User: The surface in question lies on bacterial peptide deformylase, where a small binder lays its sheet across a helix and the nearby loops.

The target is: MAVLPIRLYGDPVLRAKAKKVEKFDEELREFIASMIETMHAAEGIGLAAPQVGVSRALCVIDVGLIEEGQLPKAFINPVIHASSQETDVREEGCLSIPGITEDVRRPQGIRLSYQDEFGVEHELECQGLLARVLQHEIDHLHGVFFTDKLSSIKRKMLSKKLRNIARDAQKEKA

The starting binder is: MFEKLSEKELGEIIIKLMKEKGVDLKSAEILEKQQYSRKAMNLIIRDENGRKWFAQLRYEGDELELVYYRRFR

Structure prediction before any mutation:
């Protein structure tokens, strides 16, 4: 498969907890390749499997947009073990919530484990933009949007836009 | 398939495919490659001026396609 359809806010798959990946086979690696192609076509820096309608605990990040000369990378079954006390504020958007961006406060650094496309375990400590993108994408694996991290007042102000996105997505499915 | 291609052959194919997209490279040295499947490969290449590029290749049947590329700064 090449480019996959991106699911929009309101699709139930985006709120489900993603299922752990247990088989590290050719189908998984073909799926990862399709996710990377989809991420590039949508001009995203990251993409989680639920965003393409697949409830798998994996995401891809275009690390080359963060650190020049790097290949895109898959993070499978990721688990954050530690987060820094220091936080920063960065504007976030989401391919599944078009037209909405907001400032979000998150830990500046994290330590996590993950598996690569062959099931080999890795540990990573990172900070800054990579840590930001990883936290955003890992949230998707738990059915969490960046908009859930906003104040109740800001979420209320966005509620009409979010309903409009969900309504338009239902029309395209129908 | 990719296993039948040397790095030199990959570089020549990339030059050809980039030219079809309007980018005229004289050389393409493979710096890194990552094959996710039999049909898909991502590469970091260096051109004749030392500039690095990302290239994503995918087989469509028996033909290689350049489905995405980007020059690094």
């Amino acid at each position: 498969m090449a480019v996959l359809p991106i699911r929009l806010y309101g699709d139930p798959v985006l709120r489900a907890k993603a299922k752990k990946v247990e088989k590290f086979d050719e189908e998984l690696r073909e799926f990862i390749a399709s996710m990377i192609e989809t991420m590039h076509a949508a001009e995203g820096i990251g993409l989680a499997a639920p965003q393409v309608g697949v409830s798998r605990a994996l995401c891809v990040i275009d690390v080359g947009l963060i650190e020049e000369g790097q290949l895109p990378k898959a993070f499978i079954n990721p688990v954050i073990h530690a987060s820094s006390q220091e936080t920063d504020v960065r504007e976030e958007g989401c391919l599944s919530i078009p037209g909405i961006t907001e400032d979000v406060r998150r830990p500046q650094g994290i330590r996590l484990s993950y598996q690569d496309e062959f099931g080999v375990e890795h540990e990573l400590e990172c900070q800054g933009l990579l840590a930001r993108v990883l936290q955003h994408e890992i949230d998707h694996l738990h059915g969490v949007f960046f908009t859930d991290k906003l104040s109740s007042i800001k979420r209320k102000m966005l509620s009409k836009k979010l309903r409009n996105i969900a309504r338009d997505a239902q029309k395209e499915k129908a | 398939m990719f296993e039948k291609l040397s790095e030199k052959e990959l570089g020549e194919i990339i030059i050809k495919l980039m030219k079809e997209k309007g980018v005229d490279l004289k050389s393409a040295e493979i710096l890194e490659k990552q094959q996710y499947s039999r049909k898909a490969m991502n590469l970091i290449i260096r051109d004749e001026n030392g500039r690095k590029w990302f290239a994503q290749l995918r087989y469509e049947g028996d033909e290689l396609e350049l489905v995405y590329y980007r020059r690094f700064r």

What does this surface offer?

Expert: The target's helix carries acidic E26, E30 and E37, nonpolar I32, A33 and I36, and H40. Nearby are hydrophobic L65, L71 and P72, and acidic D62, E68 and E117. All structures and outcomes here are computed, and none is measured.

User: Each variant is built on the incumbent, the best design so far. The binder's R70, on its fourth strand, forms a salt bridge with the target's D62 and rests against L65. What does R70H do?

Expert: It is expected to be a weaker binder, and has no reliable placement on the target. Histidine is shorter and mostly neutral, so it probably cannot sustain the salt bridge.

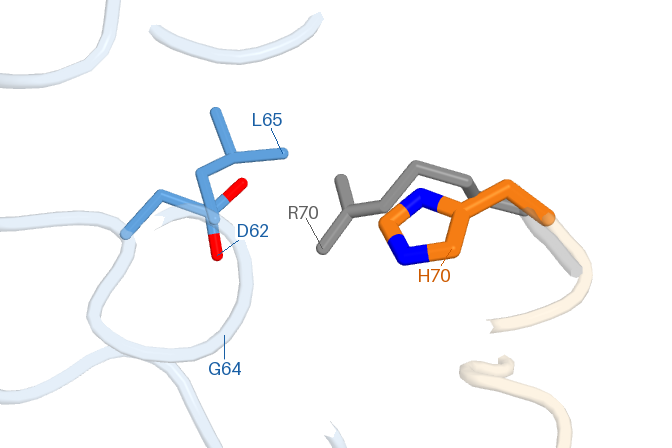
R70H near the target's D62, G64 and L65, with the old side chain gray, the new one orange and target residues blue. The close-ups each come from a single predicted structure, whose polar contacts are dashed; the discussion ignores those that don't recur across predictions.

User: And R70E, replacing that same partner of the target's D62?

Expert: This falls far behind in the prediction, again without a dependable pose. Putting a negative charge beside D62 likely turns attraction into repulsion. R70 stays.

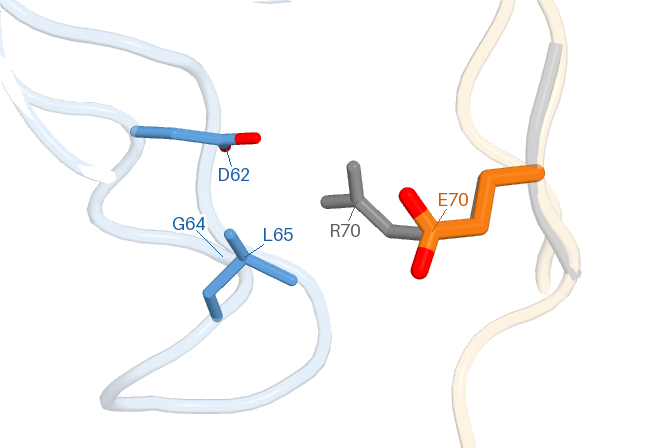
R70E overlaid on the incumbent's pose, with the target's D62, G64 and L65.

User: The binder's R58, on the third strand, pairs with the target's E37, while its loop residue F72 lies against the target's G64, E68 and G69. How does R58E+F72Y fare?

Expert: A much weaker binder is expected, and its position is uncertain. Reversing the charge opposite E37 is a plausible cause, but the two replacements cannot be judged separately.

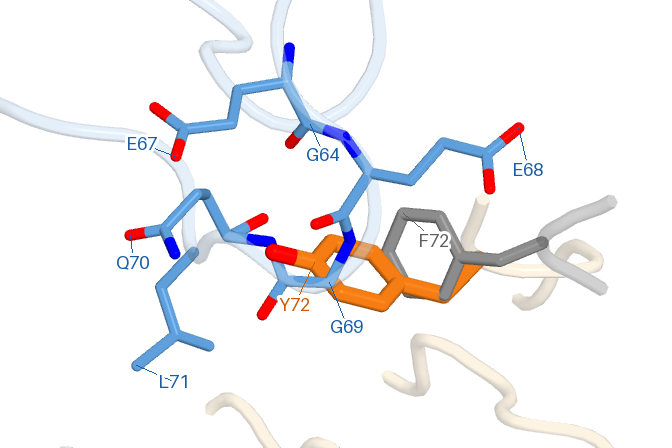
F72Y overlaid on the incumbent's pose, beside the target's G64 and E67 through L71.

User: What about Y68E? That fourth-strand tyrosine leans on the target's H40.

Expert: The prediction puts it far behind, with no trustworthy pose. Glutamate removes a ring that can lie against histidine and brings negative charge to an acidic surface; either could hurt.

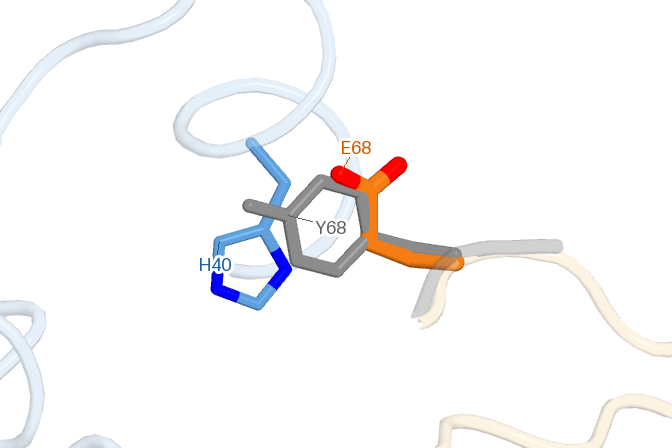
Y68E overlaid on the incumbent's pose, with the target's H40.

User: On the binder's first strand, E32 touches the target's L71, and Y36 covers the target's R29, I32, A33 and I36. What comes of E32L+Y36W?

Expert: It is expected to be a stronger binder and becomes the incumbent. L32 still meets L71, while W36 touches the target's I32, A33, I36 and E117. The binder's Q34 shifts its hydrogen bond from E117 to the backbone of P72. Leucine plausibly suits a hydrophobic neighbor, and tryptophan offers a broader nonpolar face, but neither can claim the gain alone.

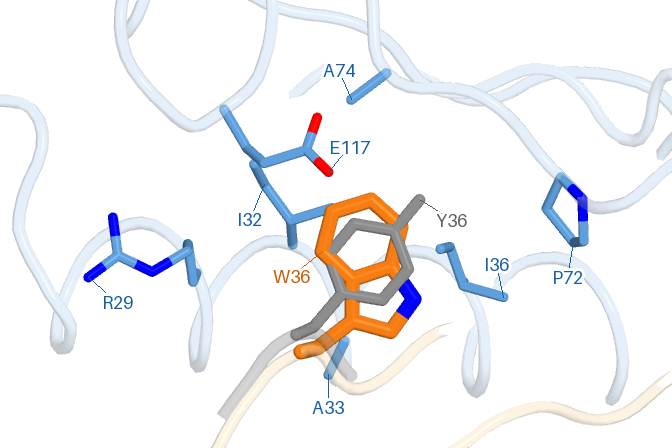
Y36W among the target's R29, I32, A33, I36, P72, A74 and E117.

User: Besides that bond, Q34 now touches the target's L71. The binder's N42, on the second strand, only grazes the target's I36, L71 and P72. What happens with Q34A+N42Y?

Expert: It comes out far behind in the prediction and finds no convincing placement. Alanine cannot make the side-chain hydrogen bond, and tyrosine may crowd the interface; which matters more is unclear.

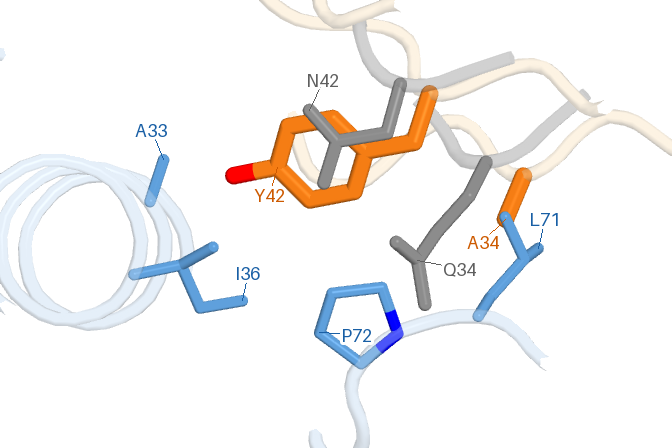
Q34A+N42Y with the target's A33, I36, L71 and P72.

User: The binder's F54, on the third strand, sits against the target's H40, L71 and P72. How about F54L?

Expert: Predicted binding is much weaker, and the pose is unreliable. Branched leucine may fit poorly where the flat ring lies, though that does not show the ring itself is required.

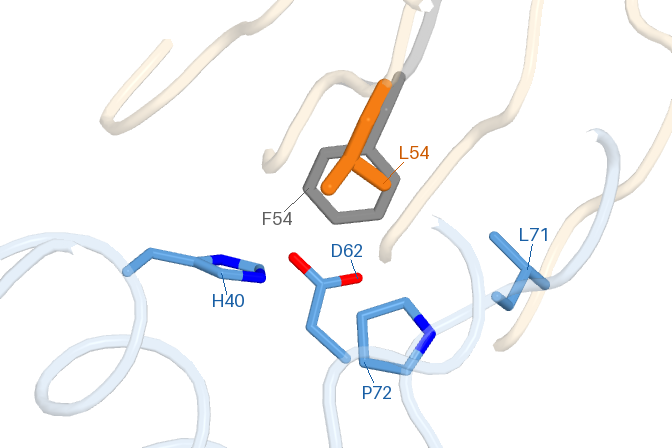
F54L with the target's H40, D62, L71 and P72.

User: Along the same strand, Q56 touches the target's E37 and hydrogen-bonds to H40. What does Q56F give?

Expert: This variant comes out far ahead in the prediction and takes over as incumbent. F56 lies against the target's A33, I36 and E37, and the binder's Q34 leaves L71 and P72 to bond with E117 again. Covering the helix's nonpolar patch seems worth more than the lost bond to H40.

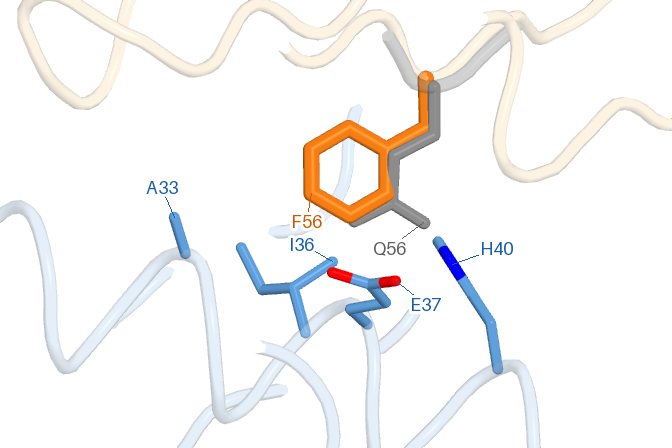
Q56F with the target's A33, I36, E37 and H40.

User: The binder's terminal R73 makes a salt bridge and a backbone hydrogen bond with the target's E68. What about R73D?

Expert: The prediction is essentially unchanged, and the incumbent stays. D73 puts a like charge near E68, while the binder's R38 gains contact with the target's E26. A chain end may be mobile and exposed enough for this pairing to matter little.

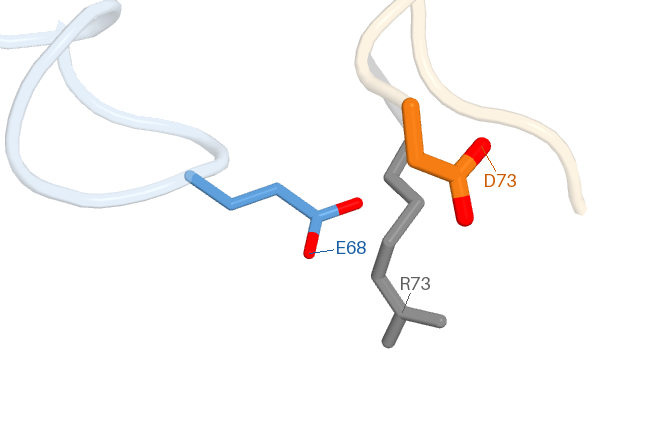
R73D beside the target's E68.

User: Next door, F72 still rests on the target's G64, E68 and G69. And F72L?

Expert: It is expected to be a weaker binder. L72 merely brushes E68, and new contacts from the binder's W36 and R38 do not compensate. Glycines leave the backbone exposed, which a flat ring probably covers better than leucine.

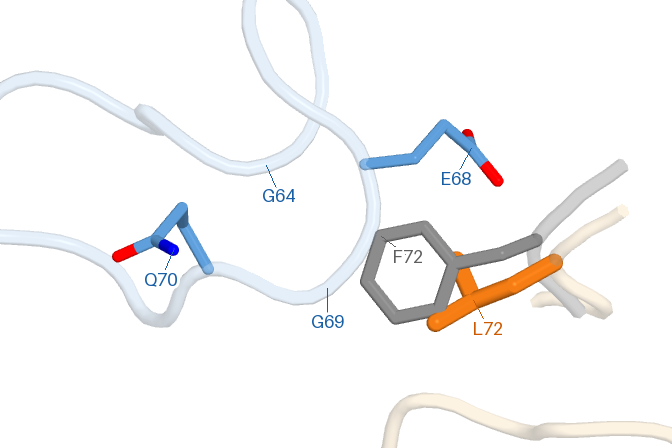
F72L with the target's G64, E68, G69 and Q70.

User: The binder's M41, on the second strand, has no steady target contact, whereas F54 meets the target's H40, L71 and P72. What is the outcome of M41A+F54A?

Expert: It comes out about level in the prediction, so neither replacement is kept. Neither alanine steadily touches the target. The binder's N42 gains a hydrogen bond to H40, Q34 reaches L71 and W36 trades A74 for P72, while R38 loses its bond to E26 and R70 its bridge to D62. Rearrangement may offset the missing ring, but the contacts do not explain why this is tolerated when F54L is not.

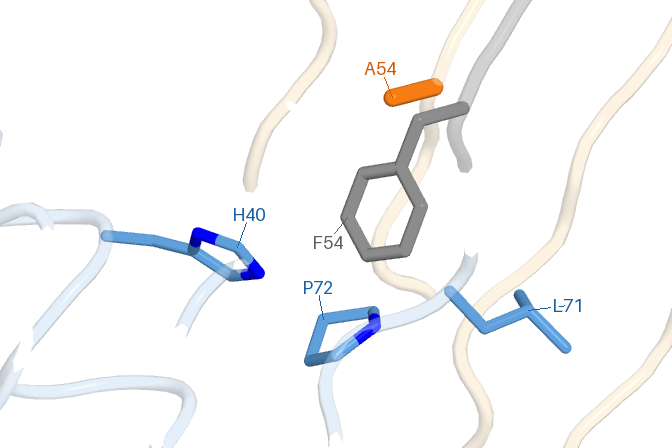
F54A with the target's H40, L71 and P72.

User: Back at the binder's Y68, which rests on the target's H40, what does Y68L do?

Expert: A much weaker binder is expected. L68 has no steady target contact and the pose shifts, with the binder's Q34 abandoning E117 for L71 and P72. Since uncharged leucine also fares badly, the lost tyrosine ring probably matters beyond any effect of charge.

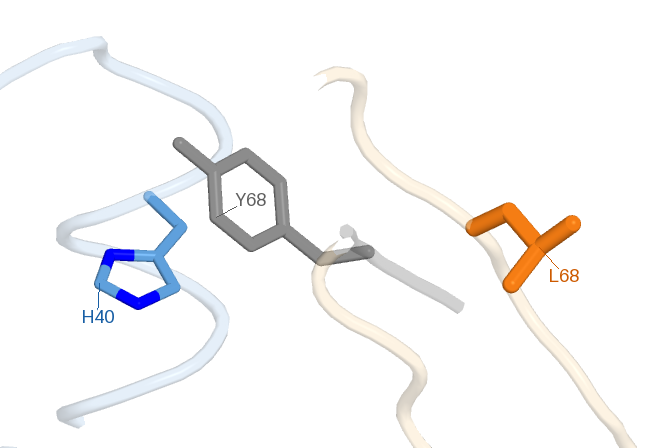
Y68L beside the target's H40.

User: In the incumbent, Q34 hydrogen-bonds to the target's E117. What about Q34K?

Expert: It comes out ahead in the prediction and is the new incumbent. K34 forms a salt bridge with E117, and the binder's W36, S37 and R38 gain contacts with the target's K73, R29 and E26, respectively. The charge pairing may hold this strand more firmly against the target.

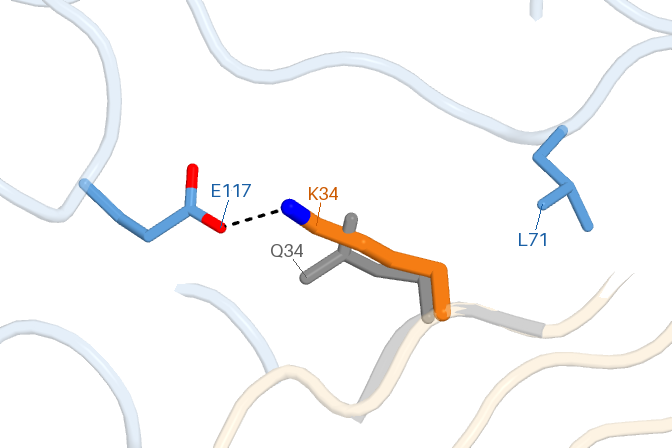
Q34K with the target's L71 and E117.

User: The binder's I44, on the second strand, touches the target's G69 and L71, and its loop residue N49 has no lasting contact. How does I44V+N49K compare?

Expert: Expected binding is about the same, and the incumbent stands. V44 keeps those contacts, and K49 makes no steady ones. The smaller hydrophobic side chain apparently suffices here.

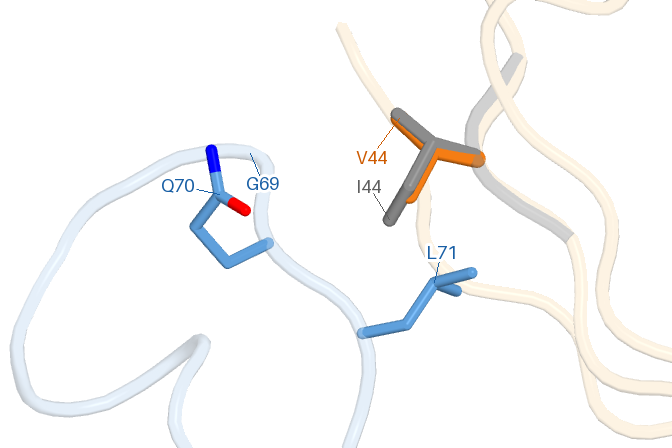
I44V with the target's G69, Q70 and L71.

User: The binder's first-strand S37 touches the target's R29 and hydrogen-bonds to E30, while L43, on the second strand, hardly reaches the target's L71. And S37M+L43R?

Expert: The pair lands far behind in the prediction, with no settled pose. Methionine adds bulk and removes a hydroxyl, while arginine might disturb the binder's own packing. Either could be responsible.

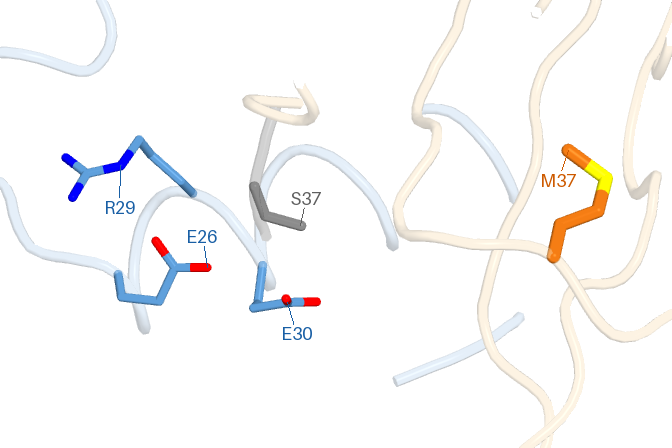
S37M overlaid on the incumbent's pose, with the target's E26, R29 and E30.

User: The binder's loop residue K39 touches the target's E30, and R58 still pairs with E37. What follows from K39E+R58Q?

Expert: It is expected to be a much weaker binder. E39 grazes the target's M1, and Q58 rests against it. The bridge to E37 is gone, as are the hydrogen bonds from the binder's S37 and R38. Losing positive charge opposite an acidic helix is the likely reason, though each replacement's share is unknown.

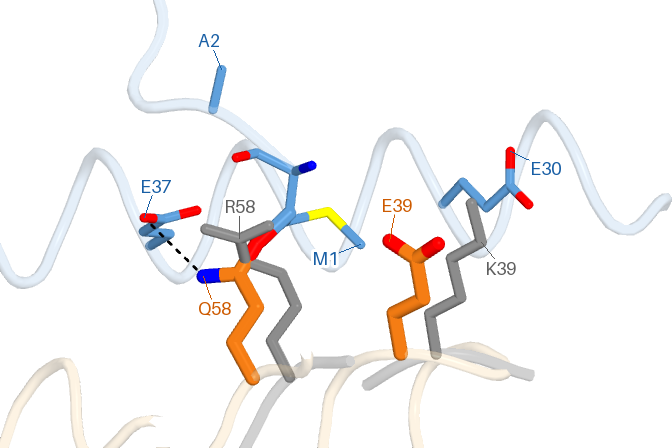
K39E+R58Q with the target's M1, A2, E30 and E37.

User: The binder's W36 spans the target's I32, I36, K73, A74 and E117, and F72 lies on the target's G64, E68 and G69. What about W36M+F72Y?

Expert: The prediction leaves it far behind. M36 retains only the target's I36, while Y72 keeps G64 and E68, loses G69 and hydrogen-bonds to the backbone of Q70. The reduced coverage at position 36 is a plausible cause, but F72Y is never tested alone and may contribute.

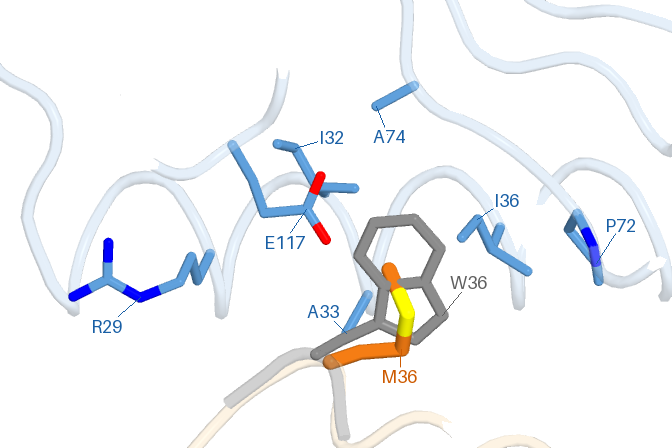
W36M among the target's R29, I32, A33, I36, P72, A74 and E117.

User: Which design is best overall, and what does this target want?

Expert: The incumbent, carrying E32L+Q34K+Y36W+Q56F, is expected to be a much stronger binder than the start, and its interface is predicted with confidence.

Its sequence is: MFEKLSEKELGEIIIKLMKEKGVDLKSAEILLKKQWSRKAMNLIIRDENGRKWFAFLRYEGDELELVYYRRFR

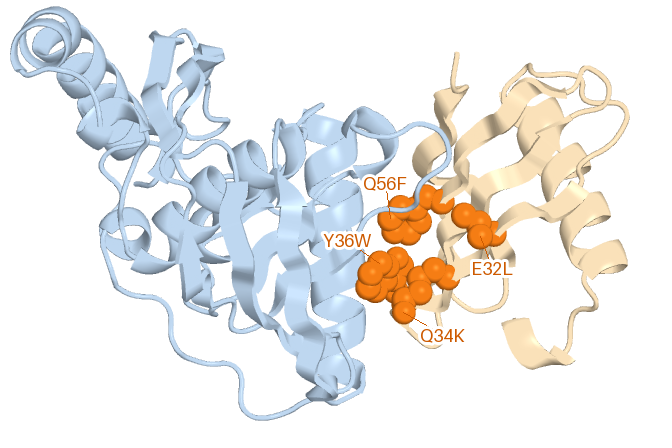
The final complex, with the target pale blue, the binder pale orange and side chains that differ from the start as orange spheres.

The predictions favor aromatic side chains over the target's helix and neighboring loop. The clearest cases are the binder's F56 on the target's A33, I36 and E37, its Y68 on H40, and its F72 on the glycine-containing loop. The binder's W36 spreading across the target's I32, I36 and A74, and its L32 against L71, are favored as a pair.

Around this packing, the predictions favor positive side chains facing the target's acids: the binder's K34 for E117 and R70 for D62, and probably R58 for E37 and K39 near E30, although those are only changed in combination. Small, polar S37 also appears to suit the target's E30. Binder positions 44, 49 and 73 look more forgiving, while position 54 is ambiguous.

The predictions argue against leucine in place of the binder's rings at 54, 68 or 72, against glutamate at 68, and against neutralizing or reversing the charge at 70, with the same caution likely applying at 39 and 58.